Reshaping an antibody against a bacterial HEAT repeat protein

A lone histidine, the only one in the target sequence, sits beside a phenylalanine in a largely helical binding site. The target is a bacterial HEAT repeat domain-containing protein, and the binder is an antibody Fv. All structures and outcomes here are computed by comparing modelled interfaces, not measured.

Target: MPFLFGKKKPVSENETFVALMQLARRDPDFREQISAILSMDDFHRKSALNSITDNMRMQNAPKDLVRAMESLADDAVAERALELIKNAK

Starting design: VH: QVQLQQSGAELMKPGASVKISCKATGYMFQLFDSAWVKQRPGHGLEWIGEIPIHWSLKNYNEKFKGKATFTADTSSNTAYMQLSSLTSEDSAVYYCARRGFPMWARYYWGQGTTLTVSS VL: DIQMTQTTSSLSASLGDRVTISCRASQDIVWWINWYQQKPDGTVKLLIYYTWELPSGVPSRFSGSGSGTDYSLTISNLEQEDIATYFCQQITKTEDTFGGGTKLEIK

This is the structural model for those sequences.
């Protein structure tokens, strides 16, 4: 997961999204948390994601990671991500 | 299973320094922040700070700046907290914890390390 | 810096009771509150995250609610194993802060 260990090679949002799914496969705690957020109603999901991405910016998280998390505010992206997380198990 | 094993209890004299270790197993240590918490008898839990592994920002509670110093050794998956210039106010149980990633603070806790500072 | 206040430091209840433990934040924490259980031996476990989310393995008799600055943990059908101290924690910023704790004892 190159973006998680620092910089160097730019990664696309698709590559970042794949890395997040791989983390969810390796870490049941992350999988449970992201699944809970994605299963919330629109209002709470978007509120939670806004808080998360604001916090990530304050801590200098990689831009591609922040954008990947922000994309989960879109209903279709959130539904697709939740399907991938469930099927990954 | 996420496990954090802390070093044993310490009995120290005022003015000394102590270093508490926290060895992690069951997760990718380099991917998660390590946090430290103080608990004194009759007091609640008091956040000391954290070492953010990837984004290079150490974050200390202002109250503990100059008191606590965090280091980590990724080759041994061990986080450290050093407390300097010990006083009786430093007598407490100290916990390390894994913070959730990418930023979520669902803590997984170590067993605690009791520090007693007495003259 | 966000302060978390648990005004009840100690609580006695009987087996089978429903108990509610309150926590107040000094400013809006937007549901970013966790609850932890500390057993008498010092072991700390997560009970609830994001106000109401129940982690796998935590009994359904634990629940959480609240909004804004006022939040609570509810334990229904109190059991002997629930003897512990309960802490709230806010996580809305880069600094985490905890409530002072509420010690629960069985009459």
């Amino acid at each position: 997961m190159p973006f998680l260990f620092g910089k160097k090679k730019p990664v696309s949002e698709n590559e970042t999204f794949v890395a997040l799914m791989q983390l969810a496969r390796r870490d049941p705690d992350f999988r449970e948390q992201i699944s809970a957020i994605l299963s919330m109603d629109d209002f709470h999901r978007k509120s939670a994601l806004n808080s998360i991405t604001d916090n990530m910016r304050m801590q200098n998280a990689p831009k591609d990671l922040v954008r990947a998390m922000e994309s989960l505010a879109d209903d279709a992206v959130a539904e697709r991500a939740l399907e991938l997380i469930k099927n990954a198990k | 299973q996420v496990q954090l094993q802390q070093s044993g209890a310490e009995l120290m004299k005022p003015g000394a320094s102590v270093k508490i270790s926290c060895k992690a197993t069951g997760y990718m240590f380099q991917l998660f922040d390590s946090a430290w918490v103080k608990q004194r008898p009759g007091h609640g839990l008091e956040w000391i700070g954290e070492i953010p592994i990837h984004w290079s920002l150490k974050n200390y509670n202002e109250k503990f700046k100059g008191k606590a110093t965090f280091t980590a050794d990724t080759s041994s998956n061990t986080a450290y907290m050093q407390l300097s210039s010990l006083t009786s106010e430093d007598s407490a149980v100290y916990y390390c914890a894994r913070r959730g990633f990418p930023m979520w603070a669902r803590y997984y806790w170590g067993q605690g390390t009791t520090l007693t500072v007495s003259s | 810096d966000i302060q978390m206040t648990q005004t009840t430091s100690s609580l006695s209840a009987s087996l089978g009771d429903r108990v509610t433990i309150s926590c107040r934040a000094s400013q809006d924490i937007v549901w970013w509150i966790n609850w932890y259980q500390q057993k008498p031996d010092g072991t700390v476990k997560l009970l609830i995250y994001y106000t109401w989310e129940l982690p796998s393995g935590v009994p359904s008799r634990f629940s959480g609610s609240g909004s804004g600055t006022d939040y609570s943990l509810t334990i229904s059908n109190l059991e002997q194993e629930d003897i512990a101290t309960y802490f709230c924690q806010q996580i809305t910023k880069t600094e985490d802060t905890f409530g002072g704790g509420t010690k629960l004892e069985i009459k």

Numbering is sequential along each chain. Antibody residues are marked heavy or light, and all others belong to the target. Each variant is compared with the parent sequence, the best design so far.

Is predicted binding lost with heavy Met28→Ala, light Tyr50→Lys and light Pro55→Ser?

Result: Yes, it declines sharply, and the starting design stays. In the parent, heavy Met28 rests against Arg26 and light Tyr50 against Met40 and Ala48, while light Pro55 grazes Glu32. The variant cannot be placed reliably. Lysine may suit that nonpolar patch poorly.

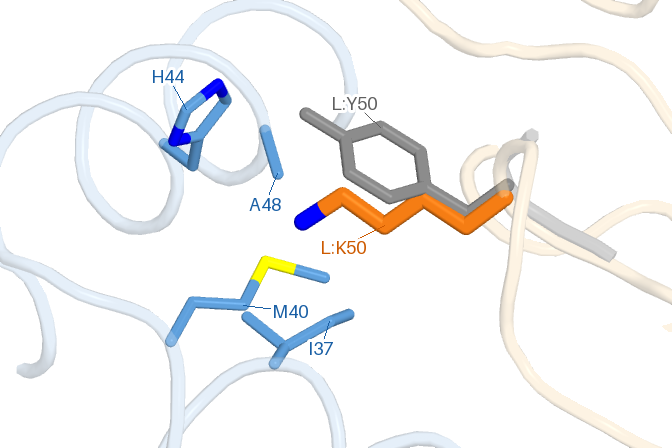
Light Tyr50→Lys laid onto the parent's pose near Met40 and Ala48, with the old side chain gray, the new one orange and target residues blue. Throughout, dashed lines are the polar contacts of just the one model drawn; a bond that most other predictions lack is treated as absent in the text.

Is the variant with heavy Gln30→Glu and light Pro55→Lys worth pursuing?

Result: Yes, it is predicted to bind better and becomes the parent sequence. Light Lys55 forms a salt bridge with Glu32, which proline only brushed. Heavy position 30 makes no lasting contact either way, so the charge pair is the likelier cause.

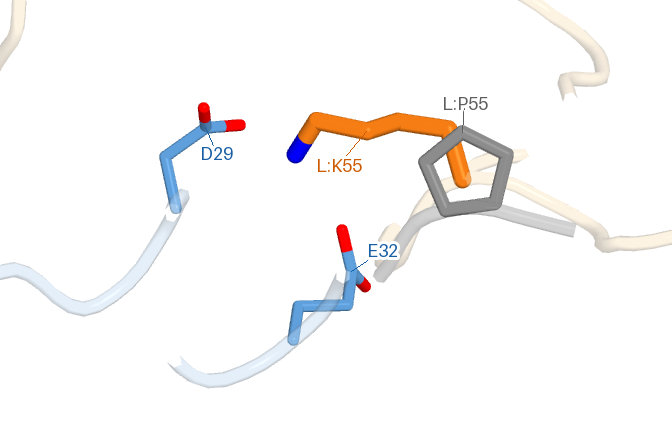
Light Pro55→Lys with Asp29 and Glu32.

Assume light Trp31→Gln, Trp32→Arg and Ser56→Asp are introduced. Is binding predicted to drop?

Result: Yes, steeply, and no dependable pose emerges. Light Trp31 had covered Phe43 and His44, while light Trp32 lay against Ala48, Ser51 and Ile52. Polar replacements probably fit these surfaces badly, and aspartate may repel Glu32, to which light Ser56 was hydrogen-bonded.

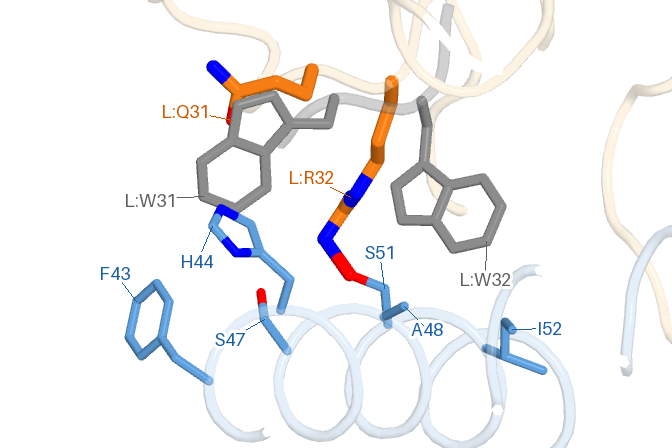
Light Trp32→Arg and Trp31→Gln with Phe43, His44, Ser51 and Ile52.

If light Leu54→Lys and Thr92→Asp were the only differences, would predicted binding remain the same?

Result: No, it would decrease greatly. Before and after, these positions only skim Glu32 and Asn55, respectively. The harm may be indirect: light Trp32 loses its hydrogen bond to Ser51, light Tyr50 leaves Ala48 and light Trp52 leaves His44.

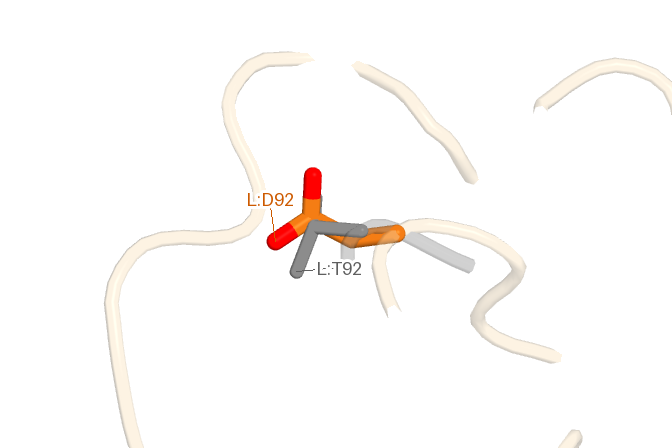
Light Thr92→Asp, with no target residue close enough to draw.

Do heavy Trp55→Ile and light Trp31→Glu undermine what the parent sequence does well?

Result: Yes, predicted binding is far worse, and the pose is uncertain. Heavy Trp55 had spread across Phe5, Asn60, Ala61, Pro62 and Leu65. Isoleucine is hydrophobic but probably too small for that span, and light Glu31 offers Phe43 and His44 no ring.

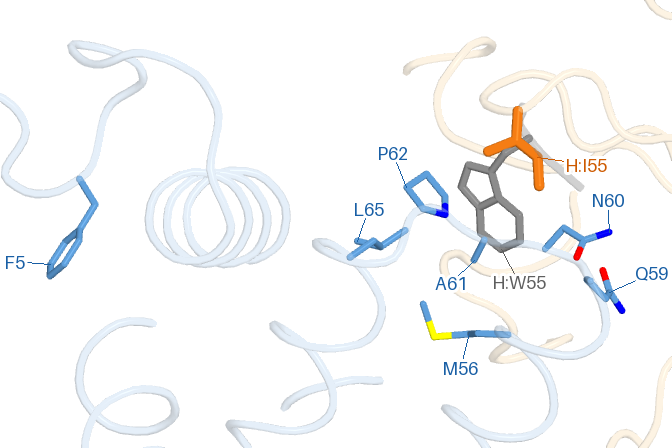
Heavy Trp55→Ile with Phe5, Ala61, Pro62 and Leu65.

Do heavy Phe101→His and light Tyr50→Asn make this a weaker binder?

Result: Yes, much weaker in the prediction, with no trustworthy placement. Heavy Phe101 had nestled against Phe30 and Leu65, and light Tyr50 against Met40 and Ala48. Both replacements are smaller and more polar, a likely mismatch with these greasy partners.

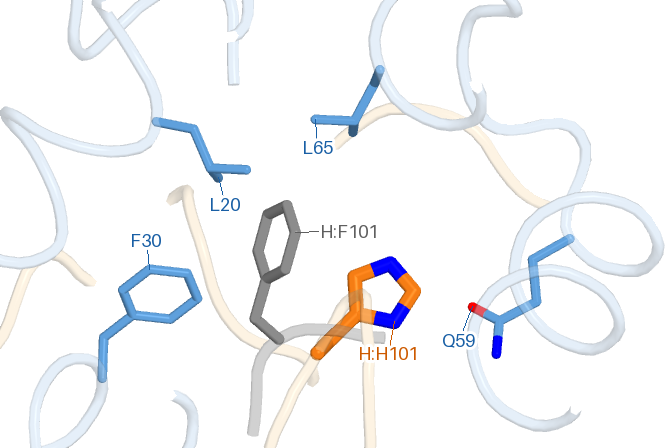
Heavy Phe101→His with Phe30 and Leu65.

Is predicted binding lost with heavy Ser56→Asp, heavy Phe101→Tyr and light Tyr50→Trp?

Result: Yes, it falls a long way, and the pose is unresolved. Keeping rings at heavy 101 and light 50 is not enough here. An added hydroxyl near Phe30, extra bulk near Met40 or a charge where heavy Ser56 brushed Gln59 could each be responsible.

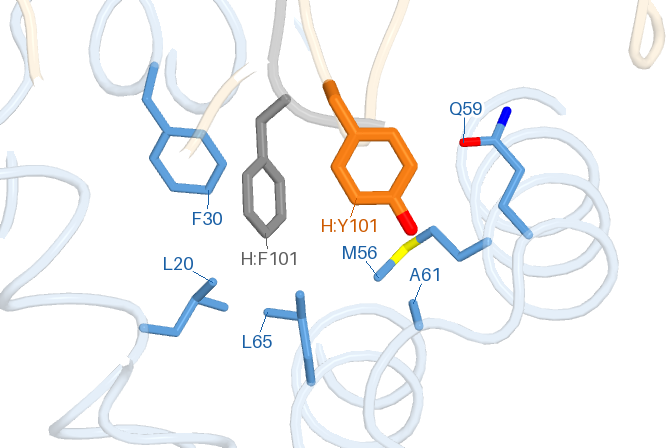
Heavy Phe101→Tyr with Phe30 and Leu65.

Is the variant with heavy His54→Glu, heavy Trp104→Leu and light Trp32→Phe worth pursuing?

Result: No, it is predicted to bind worse. Heavy Glu54 gains a salt bridge with Lys9, but heavy Leu104, though still against Gln33, Ile34, Ile37 and Ile52, no longer reaches Phe30 or Met69. Light Phe32 keeps its packing but lacks the ring NH to hydrogen-bond with Ser51. The losses apparently outweigh the gain.

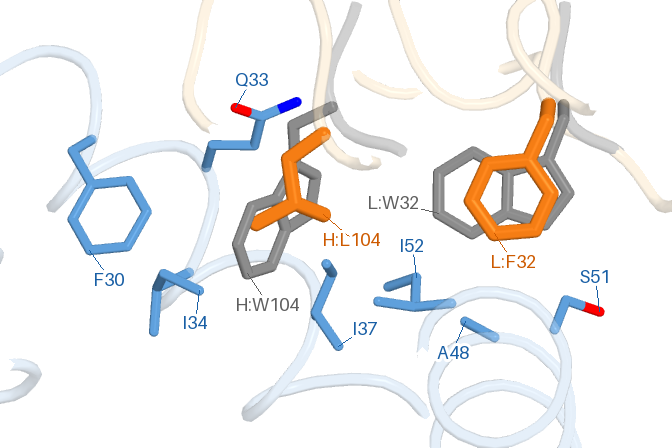
Heavy Trp104→Leu and light Trp32→Phe with Phe30, Ile34, Ser51 and Ile52.

Assume heavy Pro102→Val and light Tyr49→Trp are introduced. Is binding predicted to drop?

Result: No, it is predicted to rise, and both are carried forward. Light Trp49, a framework residue, extends tyrosine's contact with Ala36 to Gln33 and Ile37. Heavy Val102 meets Met56 as proline did, and light Thr92 gains a backbone hydrogen bond with Asn55. Broader helix coverage may help, but neither substitution is isolated.

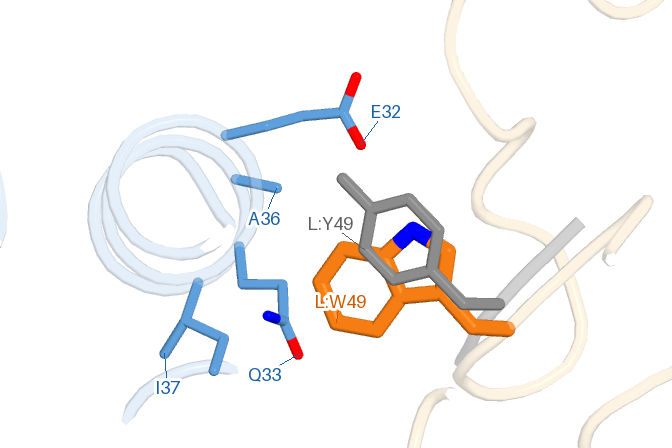
Light Tyr49→Trp with Gln33, Ala36 and Ile37.

If light Tyr50→Ile and Trp52→Val were the only differences, would predicted binding remain the same?

Result: No, it would decrease markedly. Light Ile50 loses Ala48 and hardly reaches Met40, while light Val52 lets go of His44. Heavy-chain contacts with Phe5 also disappear. Hydrophobicity without reach seems insufficient here.

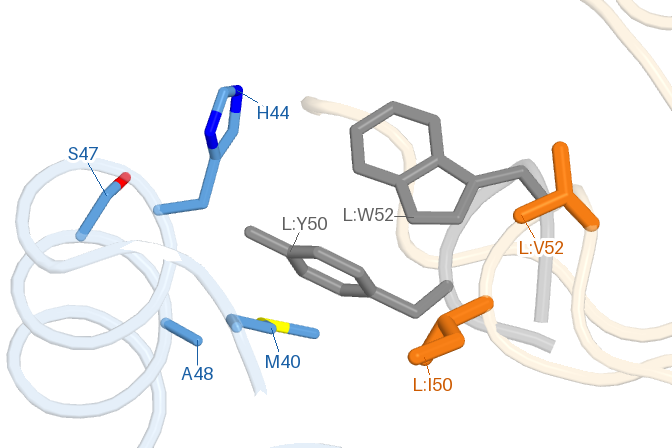
Light Tyr50→Ile and Trp52→Val with Met40, His44 and Ala48.

Do heavy Trp55→Thr and light Trp31→Lys undermine the parent's interface?

Result: Yes, predicted binding suffers badly. Neither new residue holds on to the target. Heavy 55 gives up its backbone hydrogen bond to Phe5 and its packing from Asn60 to Pro62, and light 31 releases Phe43 and His44. Both charges have now fared poorly at light 31, suggesting the ring matters, although heavy Trp55 was replaced each time too.

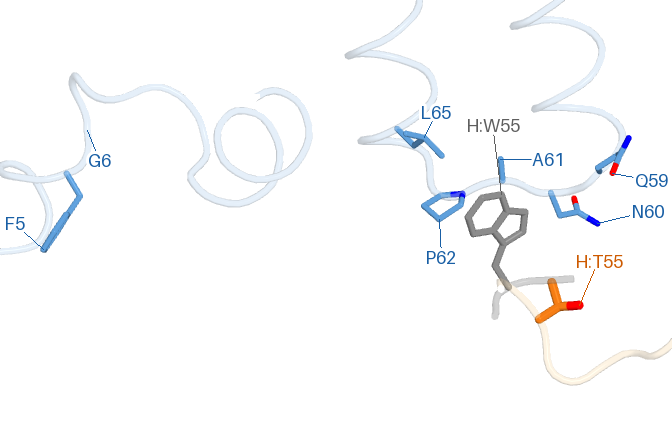
Heavy Trp55→Thr with Phe5, Ala61, Pro62 and Leu65.

Do heavy Gly100→Leu, heavy Tyr107→Trp and light Glu53→Leu make this a weaker binder?

Result: No, a stronger one by prediction, and it becomes the parent sequence. Two idle positions join the interface: heavy Leu100 meets Asp29 and Phe30, and heavy Trp107 lies along Asp29, Glu32 and Gln33. Light Leu53 adds Ala36 to its Met40 contact, a patch that plausibly prefers leucine to a charge. The pose shifts, and the added packing appears to outweigh heavy Arg98's lost salt bridge with Asp27.

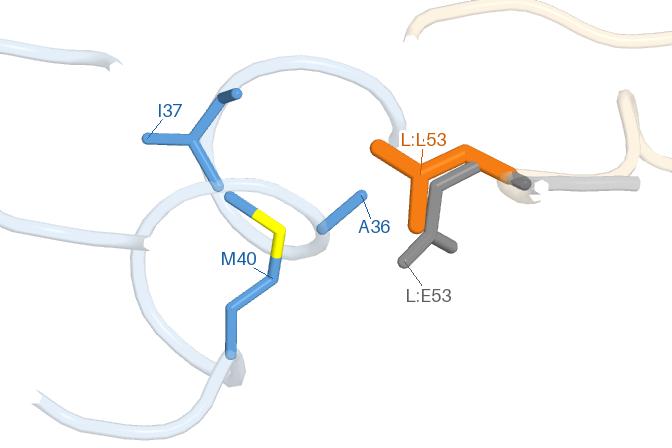
Light Glu53→Leu with Ala36, Ile37 and Met40.

Is predicted binding lost with heavy Tyr27→Gly and Phe101→Trp?

Result: No, it is roughly preserved, and the parent sequence stays. Heavy Tyr27's hydrogen bond to Asp27 goes, as does heavy Phe29's contact there. Heavy Trp101 keeps Met56 while trading Ile52 and Met69 for Leu65. Either the changes offset each other or both are tolerated.

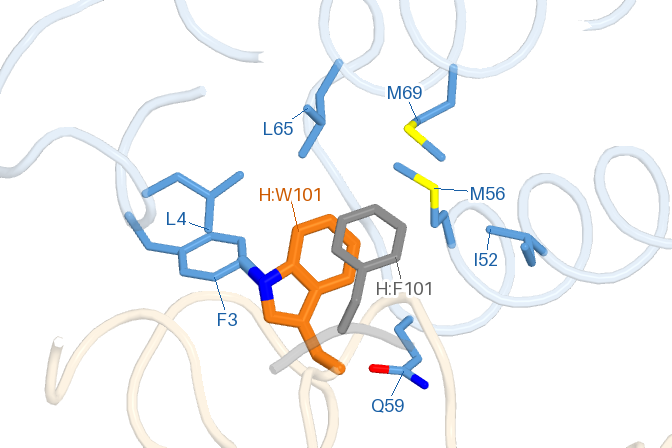
Heavy Phe101→Trp with Ile52, Met56, Leu65 and Met69.

Is the variant with heavy Glu30→Lys and His54→Glu worth pursuing?

Result: Not for predicted binding, which is about unchanged. Heavy 30 loses its contact with Phe3, and heavy 54 merely grazes Phe3 instead of Phe5. Charge seems to matter little beside this terminal loop.

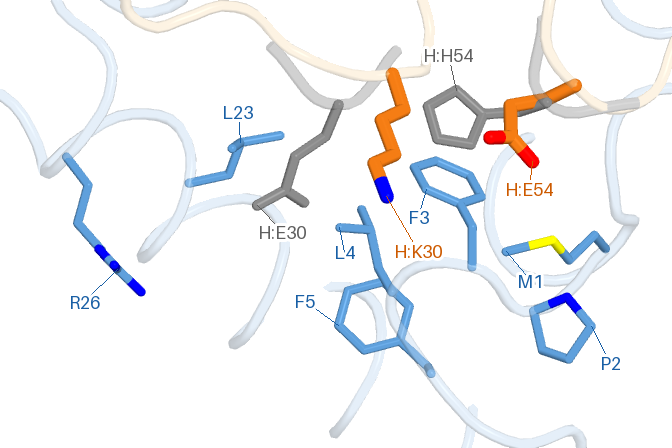
Heavy Glu30→Lys and His54→Glu with Phe3, Phe5 and Arg26.

Assume heavy Phe29→Gly and light Trp49→Ser are introduced. Is binding predicted to drop?

Result: Yes, severely. Heavy 29 leaves Asp27, light 49 leaves Gln33, Ala36 and Ile37, and the pose shifts. Losing that Asp27 contact was tolerated earlier, which points toward light Ser49, though glycine could also loosen the heavy-chain loop.

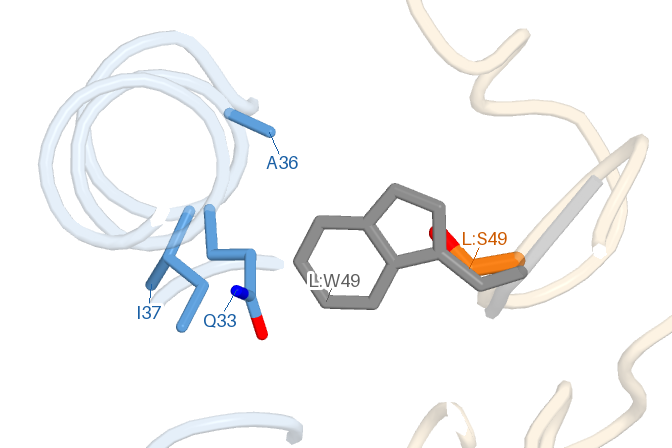
Light Trp49→Ser with Gln33, Ala36 and Ile37.

If heavy Glu30→Lys and light Trp49→Tyr were the only differences, would predicted binding remain the same?

Result: Yes, approximately, so the parent sequence stays. Heavy Lys30 again drops Phe3, and light Tyr49 only skims Glu32, Gln33 and Ala36. The contacts don't explain why this costs so little, but either aromatic ring seems to serve at light 49.

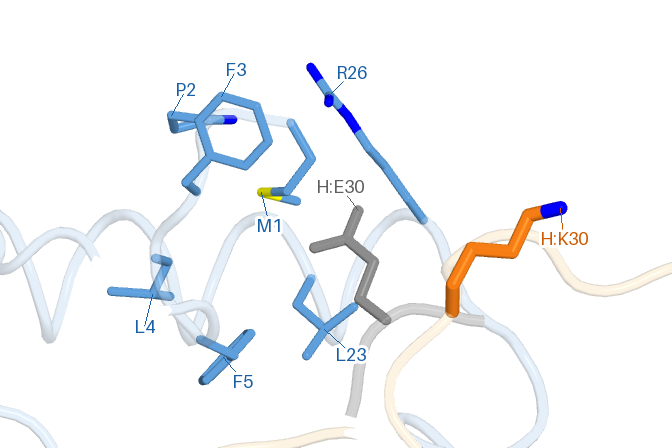
Heavy Glu30→Lys with Phe3 and Arg26.

The best design carries heavy Gln30→Glu, Gly100→Leu, Pro102→Val and Tyr107→Trp, with light Tyr49→Trp, Glu53→Leu and Pro55→Lys. It is predicted to bind far better than the start, through a confidently modelled interface.

Final design: VH: QVQLQQSGAELMKPGASVKISCKATGYMFELFDSAWVKQRPGHGLEWIGEIPIHWSLKNYNEKFKGKATFTADTSSNTAYMQLSSLTSEDSAVYYCARRLFVMWARWYWGQGTTLTVSS VL: DIQMTQTTSSLSASLGDRVTISCRASQDIVWWINWYQQKPDGTVKLLIWYTWLLKSGVPSRFSGSGSGTDYSLTISNLEQEDIATYFCQQITKTEDTFGGGTKLEIK

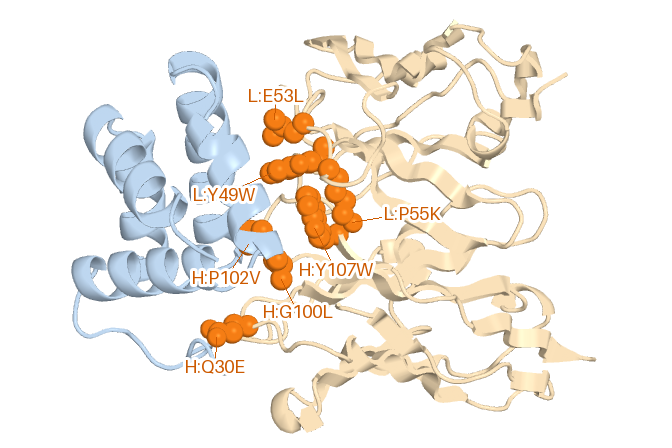
The final complex, with the target pale blue, the binder pale orange and side chains that differ from the start as orange spheres.

The predictions favor broad aromatic and hydrophobic coverage of this target, though every substitution was tested alongside others. In the heavy chain, they favor Leu100, Trp104 and Trp107 along the stretch from Asp29 to Ile34, phenylalanine or tryptophan at 101 with Val102 near Met56, and Trp55 over Ala61, Pro62 and Leu65.

In the light chain, they favor Trp31 on Phe43 and His44, Trp32 hydrogen-bonded to Ser51, a ring at 49, and Tyr50, Trp52 and Leu53 around Met40. Among polar contacts, light Ser56 with Glu32 and heavy Tyr108 with Asp29 persist, whereas light Lys55's salt bridge is absent from the final interface.

Heavy 30 and 54 appear tolerant of charge. The predictions argue against replacing the main contact rings with small or polar side chains, and against adding charges at light 54 and 92 together.